# Changing a nanobody against a SnoaL-like protein

The target is a SnoaL-like domain-containing protein, possibly one domain of a longer chain.

Target sequence: MTASTLADQYFATWNAADADRRAELIASTWTADATFQDPSFEATGPDELNKLIGAAQQLFPGLSFVRVGNIDEHHGYLRWTWHLKAEGQEPVAGGTDIVILAADGKIQKLIGFHDFAPAH

Starting nanobody (VHH): QVQLQESGGGLVQPGGSLRLSCAASGYTTGFLYANWVRQAPGEGREWVSGIELFFGQRYYADSVKGRFTIARDNVKNTLYLLMDSLKSDDTAVYYCAREGLSDDGTIEIDYWGQGTQVTVSS

The predicted pose of the binder on its target:
Amino acid sequence: MTASTLADQYFATWNAADADRRAELIASTWTADATFQDPSFEATGPDELNKLIGAAQQLFPGLSFVRVGNIDEHHGYLRWTWHLKAEGQEPVAGGTDIVILAADGKIQKLIGFHDFAPAH
Amino acid sequence: QVQLQESGGGLVQPGGSLRLSCAASGYTTGFLYANWVRQAPGEGREWVSGIELFFGQRYYADSVKGRFTIARDNVKNTLYLLMDSLKSDDTAVYYCAREGLSDDGTIEIDYWGQGTQVTVSS
Repeated sequence: MTASTLADQYFATWNAADADRRAELIASTWTADATFQDPSFEATGPDELNKLIGAAQQLFPGLSFVRVGNIDEHHGYLRWTWHLKAEGQEPVAGGTDIVILAADGKIQKLIGFHDFAPAH
Repeated sequence: QVQLQESGGGLVQPGGSLRLSCAASGYTTGFLYANWVRQAPGEGREWVSGIELFFGQRYYADSVKGRFTIARDNVKNTLYLLMDSLKSDDTAVYYCAREGLSDDGTIEIDYWGQGTQVTVSS
């Protein structure tokens, strides 16, 4: 699986409204024991990740997570940047993720940082 | 399920300051907002401030904007309310509460602490 295909599946997961569709995407994208950590949350395994993503979607109706720029890759690590935005609008949040791949090319660990966030 | 315990209330003079704390223990995944809500004697509950738990966006009721600051410490699992320029009509029991998505897709405040008394009197 290429880094671009993996990133596409990752962001499709964040933007998929149907929980069963998200579960399919998570199973194809993440290892069963994978972890997600950012400044605000952590999730371990597919069920926690699916619940976190579903909650995020309810907080930001009408917005999508969109990858911007290139994907950097070396030694099984990826780095990519994303924006949270509505179509045709300025982004309201953005972040950068560090992705650690398993031997099978799935995400084993993701460490997220926020570059900017919605105003108070 | 989450358990919430407030502390830091007390008696303070007008113009004074207090810091309230709310320690959370137990299961915390799945909540969307953490809130402070107050209830003055003989009154209904009044939402005071909230923090959106994904990006940390902060919200305030008009009555406290500019005087109160909500904050959190994710390592200690603790929510704070920093109250400055206190007035007599800020006298109330202050509750922390967690707000999440129910099974039917509605957002509700599902868990409440026991409350801490704040009294502003000369």

The target site combines a helical stretch from Lys51 to Leu59, strands bearing Phe41, Trp82 and Leu84, and loops that include Ser40, Phe60 and the tail ending at His120. Much of it is hydrophobic.

Numbering runs sequentially along each chain rather than by an antibody scheme. Every structure and effect on binding described here comes from computation, not experiment. Each mutant is made from and compared with the reference, the best design so far.

Mutant 1. The changes p.Leu53Ile + p.Phe55Tyr fall in the binder's CDR2, where Leu53 touches target Phe41 and Phe55 sits among target residues including Phe60, Trp82 and Leu84. Swapping them in is predicted to leave a far weaker binder, so the reference stays. No reliable pose emerges. Burying a hydroxyl may be costly, but the reshaped residue 53 could also be responsible.

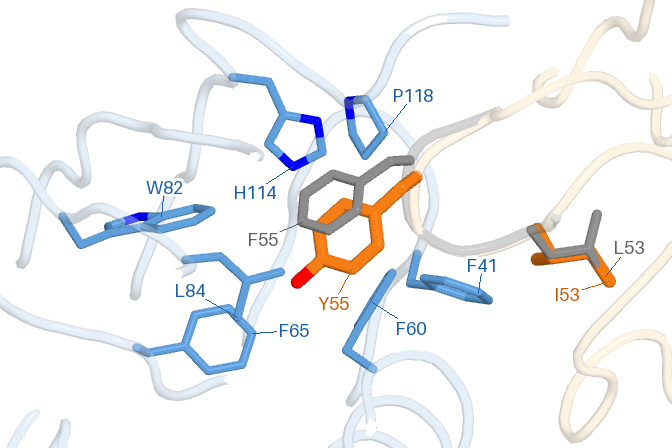
The p.Leu53Ile + p.Phe55Tyr mutant is laid onto the earlier pose, with old side chains gray, new ones orange, and target residues including Phe41, Phe60 and Trp82 blue. Only one of the repeated predictions is pictured each time, with dashes for its possible hydrogen bonds; the discussion ignores those that don't recur across predictions.

Mutant 2. In CDR3, p.Ser102Gly removes a side chain with no stable target contact. With this change, the complex is expected to form about as readily, and the reference stays. Glycine finds no lasting partner either, suggesting that the serine contributes little.

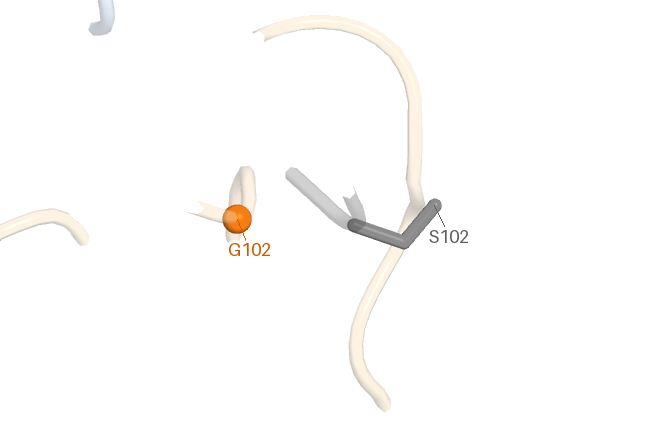
The change p.Ser102Gly is shown, with no target residue near enough to draw.

Mutant 3. The pair p.Phe54Tyr + p.Arg58Tyr alters CDR2. Binder Phe54 touches target Trp14, Phe41, Ala56 and Phe60, while binder Arg58 rests against target His120. The predicted effect is to weaken binding, and neither change is kept. The mutant cannot be placed with confidence. A hydroxyl may suit the nonpolar surroundings of position 54 poorly, though losing the arginine could matter too.

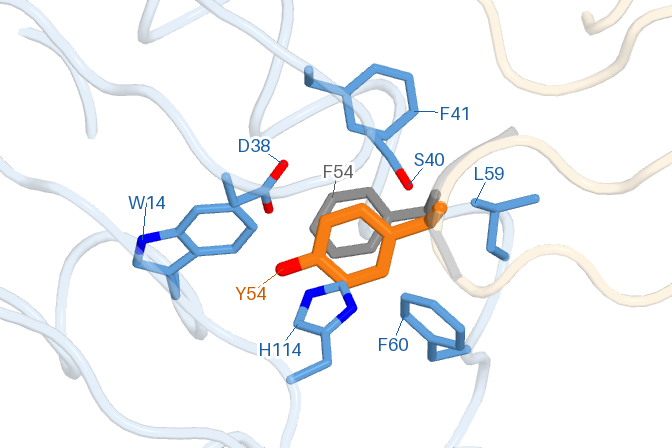
The change p.Phe54Tyr is shown with target residues including Trp14, Phe41 and Phe60.

Mutant 4. The change p.Glu52Asp shortens a CDR2 side chain lying against target Leu59. Swapping it in is predicted to give a weaker binder, so the reference stays. The new contacts are uncertain. Since the charge is preserved, reach or local geometry probably matters in this setting.

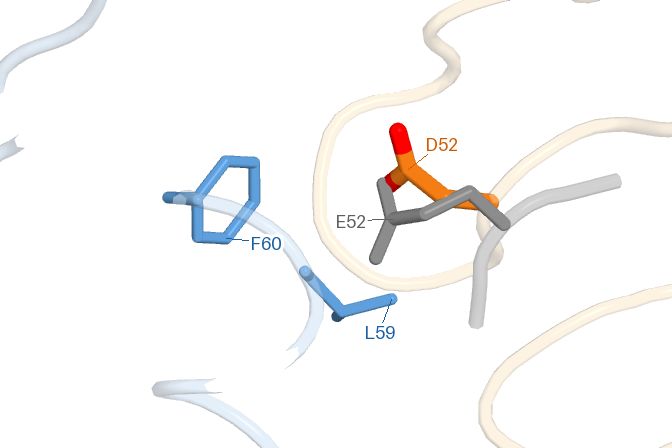
The change p.Glu52Asp appears beside target Leu59 and Phe60.

Mutant 5. With p.Phe54Met, a flexible chain replaces the CDR2 ring touching target Trp14, Phe41, Ala56 and Phe60. The complex is expected to form about as readily, and phenylalanine stays. Methionine loses target Trp14 but keeps the others, along with a backbone hydrogen bond to target Ser40. Elsewhere, the backbone of binder Gly56 bonds to target His120, and binder Leu101 meets target Gly54. A pliable hydrophobic chain can apparently stand in for the ring.

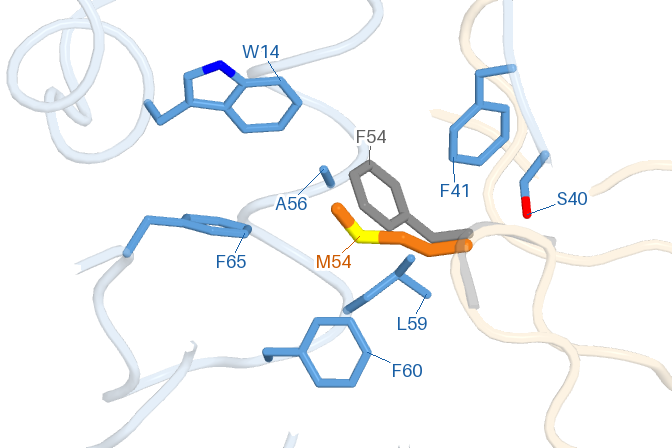
The change p.Phe54Met is drawn with target residues including Ser40, Phe41 and Phe60.

Mutant 6. The pair p.Gly30Arg + p.Leu53Val alters a CDR1 glycine with no regular partner and the CDR2 leucine touching target Phe41. Its modelled effect is to weaken binding, so both are dropped. No dependable pose results. Valine may reach less far, or arginine may constrain CDR1, but the effects cannot be separated.

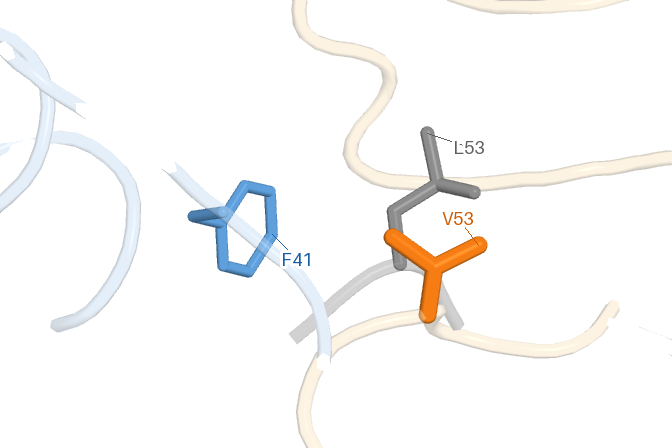
The change p.Leu53Val appears beside target Phe41.

Mutant 7. The changes are p.Leu32Val + p.Gln57Phe. In CDR1, Leu32 touches target Ala55 and Leu59. In CDR2, Gln57 lies against target Pro118 and Ala119, hydrogen-bonding to the latter's backbone. Swapping both in is predicted to give a stronger binder, which becomes the reference. Val32 now touches target Phe41 and Leu59, Phe57 meets target Phe60, Val92 and Pro118, and several other contacts shift. Hydrophobic packing by the ring may outweigh the lost hydrogen bond, although neither change can be credited alone.

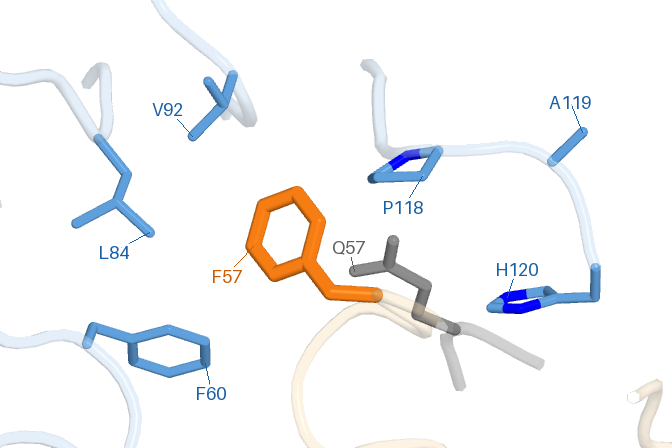
The change p.Gln57Phe is shown with target residues including Phe60, Val92 and Pro118.

Mutant 8. In p.Phe31Ile + p.Ile107Leu, the original CDR1 phenylalanine grazes target Phe41, and the CDR3 isoleucine lies against target Ala55, Gln58 and Leu59. If the binder undergoes both changes, its complex is expected to form about as readily, so the reference stays. Ile31 remains peripheral and Leu107 loses target Ala55, while binder Glu52 regains target Leu59. Gains and losses may cancel.

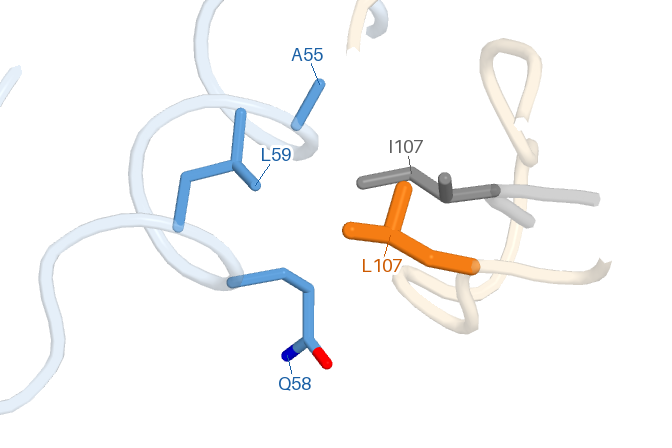
The change p.Ile107Leu appears with target Ala55, Gln58 and Leu59.

Mutant 9. Here p.Ile107Leu alone alters the residue facing target Ala55, Gln58 and Leu59. Its predicted effect is to weaken binding, and it is dropped. The pose is uncertain, but isoleucine's branching may fit the helix better. The comparison also hints that p.Phe31Ile compensates in mutant 8.

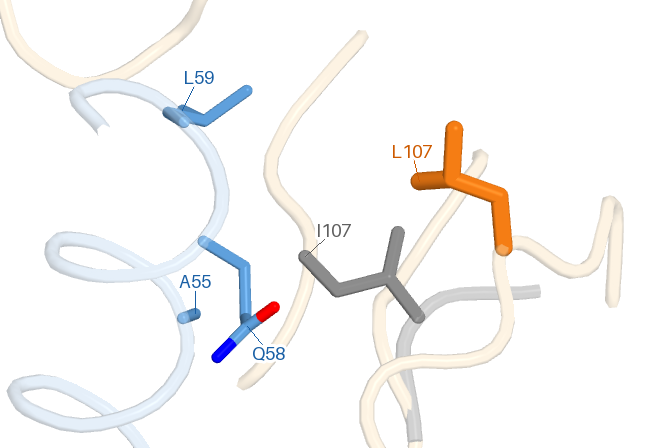
Target Ala55, Gln58 and Leu59 are drawn around p.Ile107Leu.

Mutant 10. The change p.Phe31Met replaces the CDR1 ring that brushes target Phe41. Swapping it in is predicted to leave about as good a binder, and the reference stays. Methionine's contact is equally marginal, which may explain the tolerance, although binder Arg58 gains a hydrogen bond to the backbone of target His120.

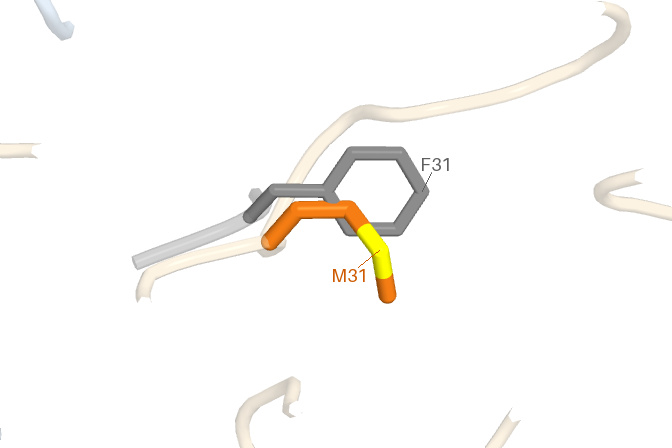
The change p.Phe31Met is shown, with no target residue close enough to include.

Mutant 11. The change p.Phe54Ile replaces the CDR2 ring now surrounded by target Phe41, Leu52, Ala55, Ala56, Leu59 and Phe60. The complex is expected to form far less readily, so phenylalanine stays. No trustworthy pose is found. Given the earlier tolerance of methionine, hydrophobicity alone seems insufficient: isoleucine is shorter and branches beside the backbone, so it may fit the pocket poorly.

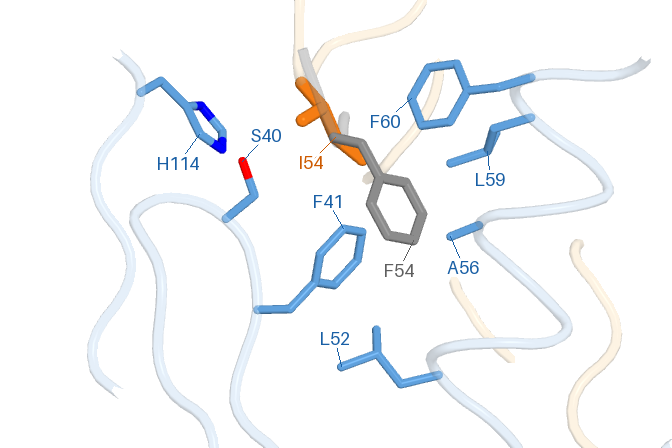
The change p.Phe54Ile is drawn with target residues including Phe41, Leu52 and Phe60.

Mutant 12. In CDR3, p.Leu101Ile reshapes a side chain touching target Lys51 and Ala55. Its computed effect is to strengthen binding, and this mutant becomes the reference. Isoleucine has the same partners, so the contacts do not explain the gain. It may fit more snugly or steady the loop.

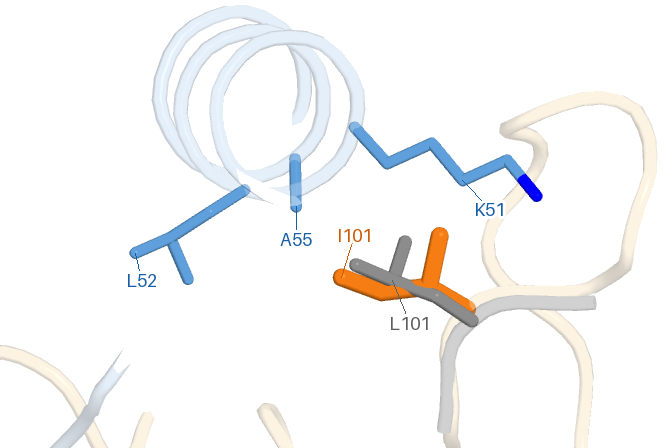
The change p.Leu101Ile appears with target Lys51, Leu52 and Ala55.

Mutant 13. The pair p.Phe31Ile + p.Glu52Asp alters the CDR1 residue skimming target Phe41 and the CDR2 residue now against target Phe60. Swapping both in is predicted to make a stronger binder, the new reference. Both positions keep their partners, and binder Phe57 also reaches target Leu84. Because aspartate alone fares worse in mutant 4, the gain may come from Ile31, or from the shorter acid suiting its altered neighbours.

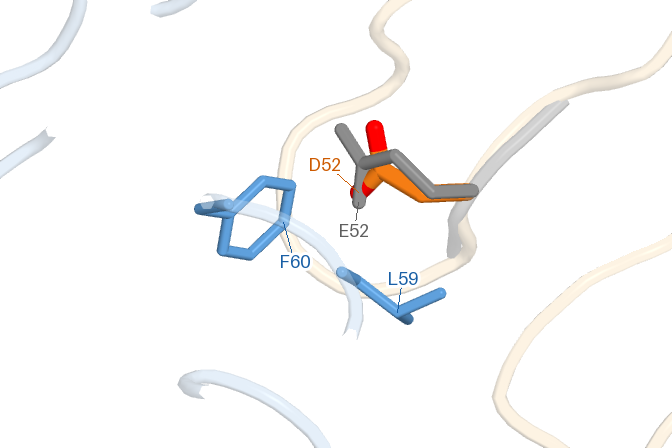
Target Leu59 and Phe60 are drawn beside p.Glu52Asp.

Mutant 14. The change p.Ile107Leu is applied to this reference, where isoleucine still touches target Ala55, Gln58 and Leu59. The complex is expected to form less readily, so isoleucine stays. Leucine retains those partners, suggesting a finer preference in side-chain shape or loop conformation.

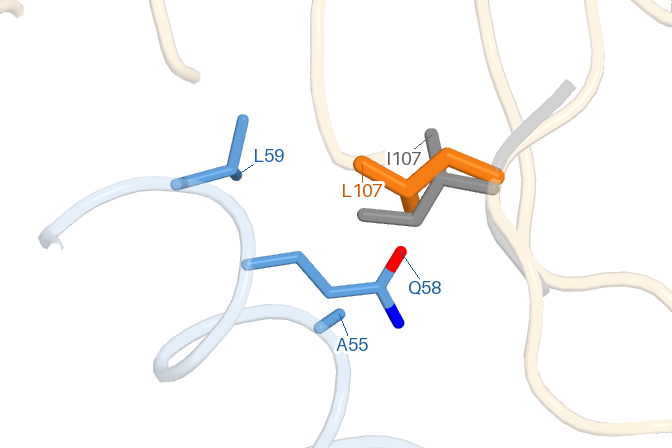
The change p.Ile107Leu is shown against target Ala55, Gln58 and Leu59.

Mutant 15. In CDR3, p.Glu99Thr replaces an acidic residue that has no persistent target contact. Its predicted effect is to strengthen binding, and it joins the reference. Threonine also lacks a steady partner, so contacts offer no explanation. Removing the charge or supporting the loop's shape might help indirectly.

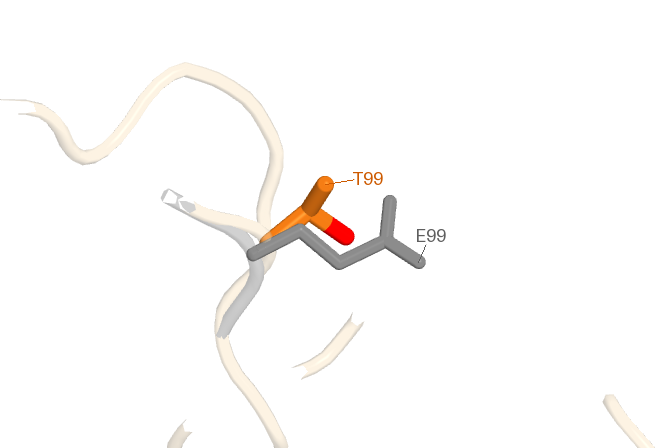
The change p.Glu99Thr is shown, with no target residue within drawing range.

Mutant 16. The pair p.Leu53Tyr + p.Phe54Trp enlarges adjacent CDR2 residues. The backbone of Leu53 hydrogen-bonds to target Ser40, and Phe54 sits between target Phe41, Phe60 and the helix. Swapping both in is predicted to leave a weaker binder, so neither is kept. Tyr53 adds target Phe41 and Trp54 adds target Trp14, but binder Val32 loses target Ala55, and binder Phe55 trades target Phe65 for Ala117. The extra bulk may displace well-seated neighbours.

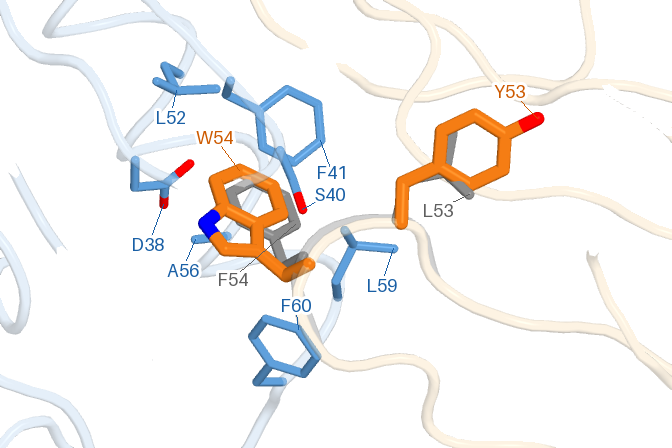
The changes p.Leu53Tyr + p.Phe54Trp appear with target residues including Ser40, Phe41 and Phe60.

The best design overall is mutant 15, predicted to bind far better than the start, with a confidently modelled interface. It carries p.Phe31Ile + p.Leu32Val + p.Glu52Asp + p.Gln57Phe + p.Glu99Thr + p.Leu101Ile.

Final sequence: QVQLQESGGGLVQPGGSLRLSCAASGYTTGIVYANWVRQAPGEGREWVSGIDLFFGFRYYADSVKGRFTIARDNVKNTLYLLMDSLKSDDTAVYYCARTGISDDGTIEIDYWGQGTQVTVSS

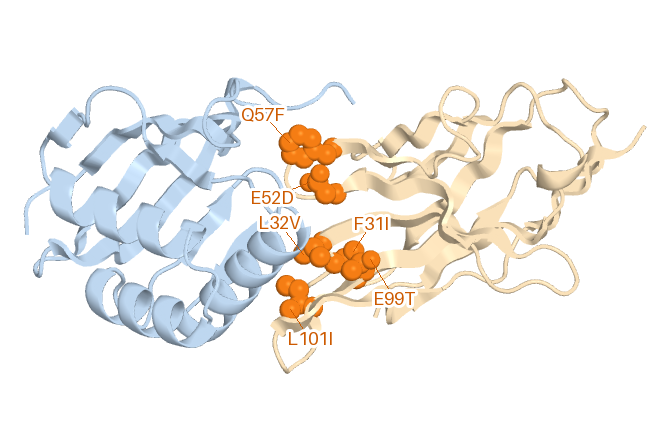
The whole final complex shows the target in pale blue and the binder in pale orange, with side chains that differ from the start as orange spheres.

For this target, the predictions favor a hydrophobic CDR2 at the heart of the interface. Binder Phe54 lies between target Phe41 and the helix, binder Phe55 reaches target Trp82 and Leu84, and binder Phe57 covers target Val92 and Pro118, with each ring also touching target Phe60. Along the target helix, they favor isoleucine over leucine at binder positions 101 and 107, with binder Val32 and Tyr33 against target Leu59. Hydrogen bonds involving backbone atoms tie the binder to target Ser40, Lys51, Gln58 and His120.

Within the binder, the predictions also prefer threonine to glutamate at 99, whereas Val32 with Phe57, and Ile31 with Asp52, are supported only as pairs. Position 54 appears to need phenylalanine or a long, flexible substitute such as methionine, and isoleucine is best avoided there. Added hydroxyls, extra bulk or branching near the backbone across positions 53 to 55 also look unfavorable, though most of that evidence comes from combined changes.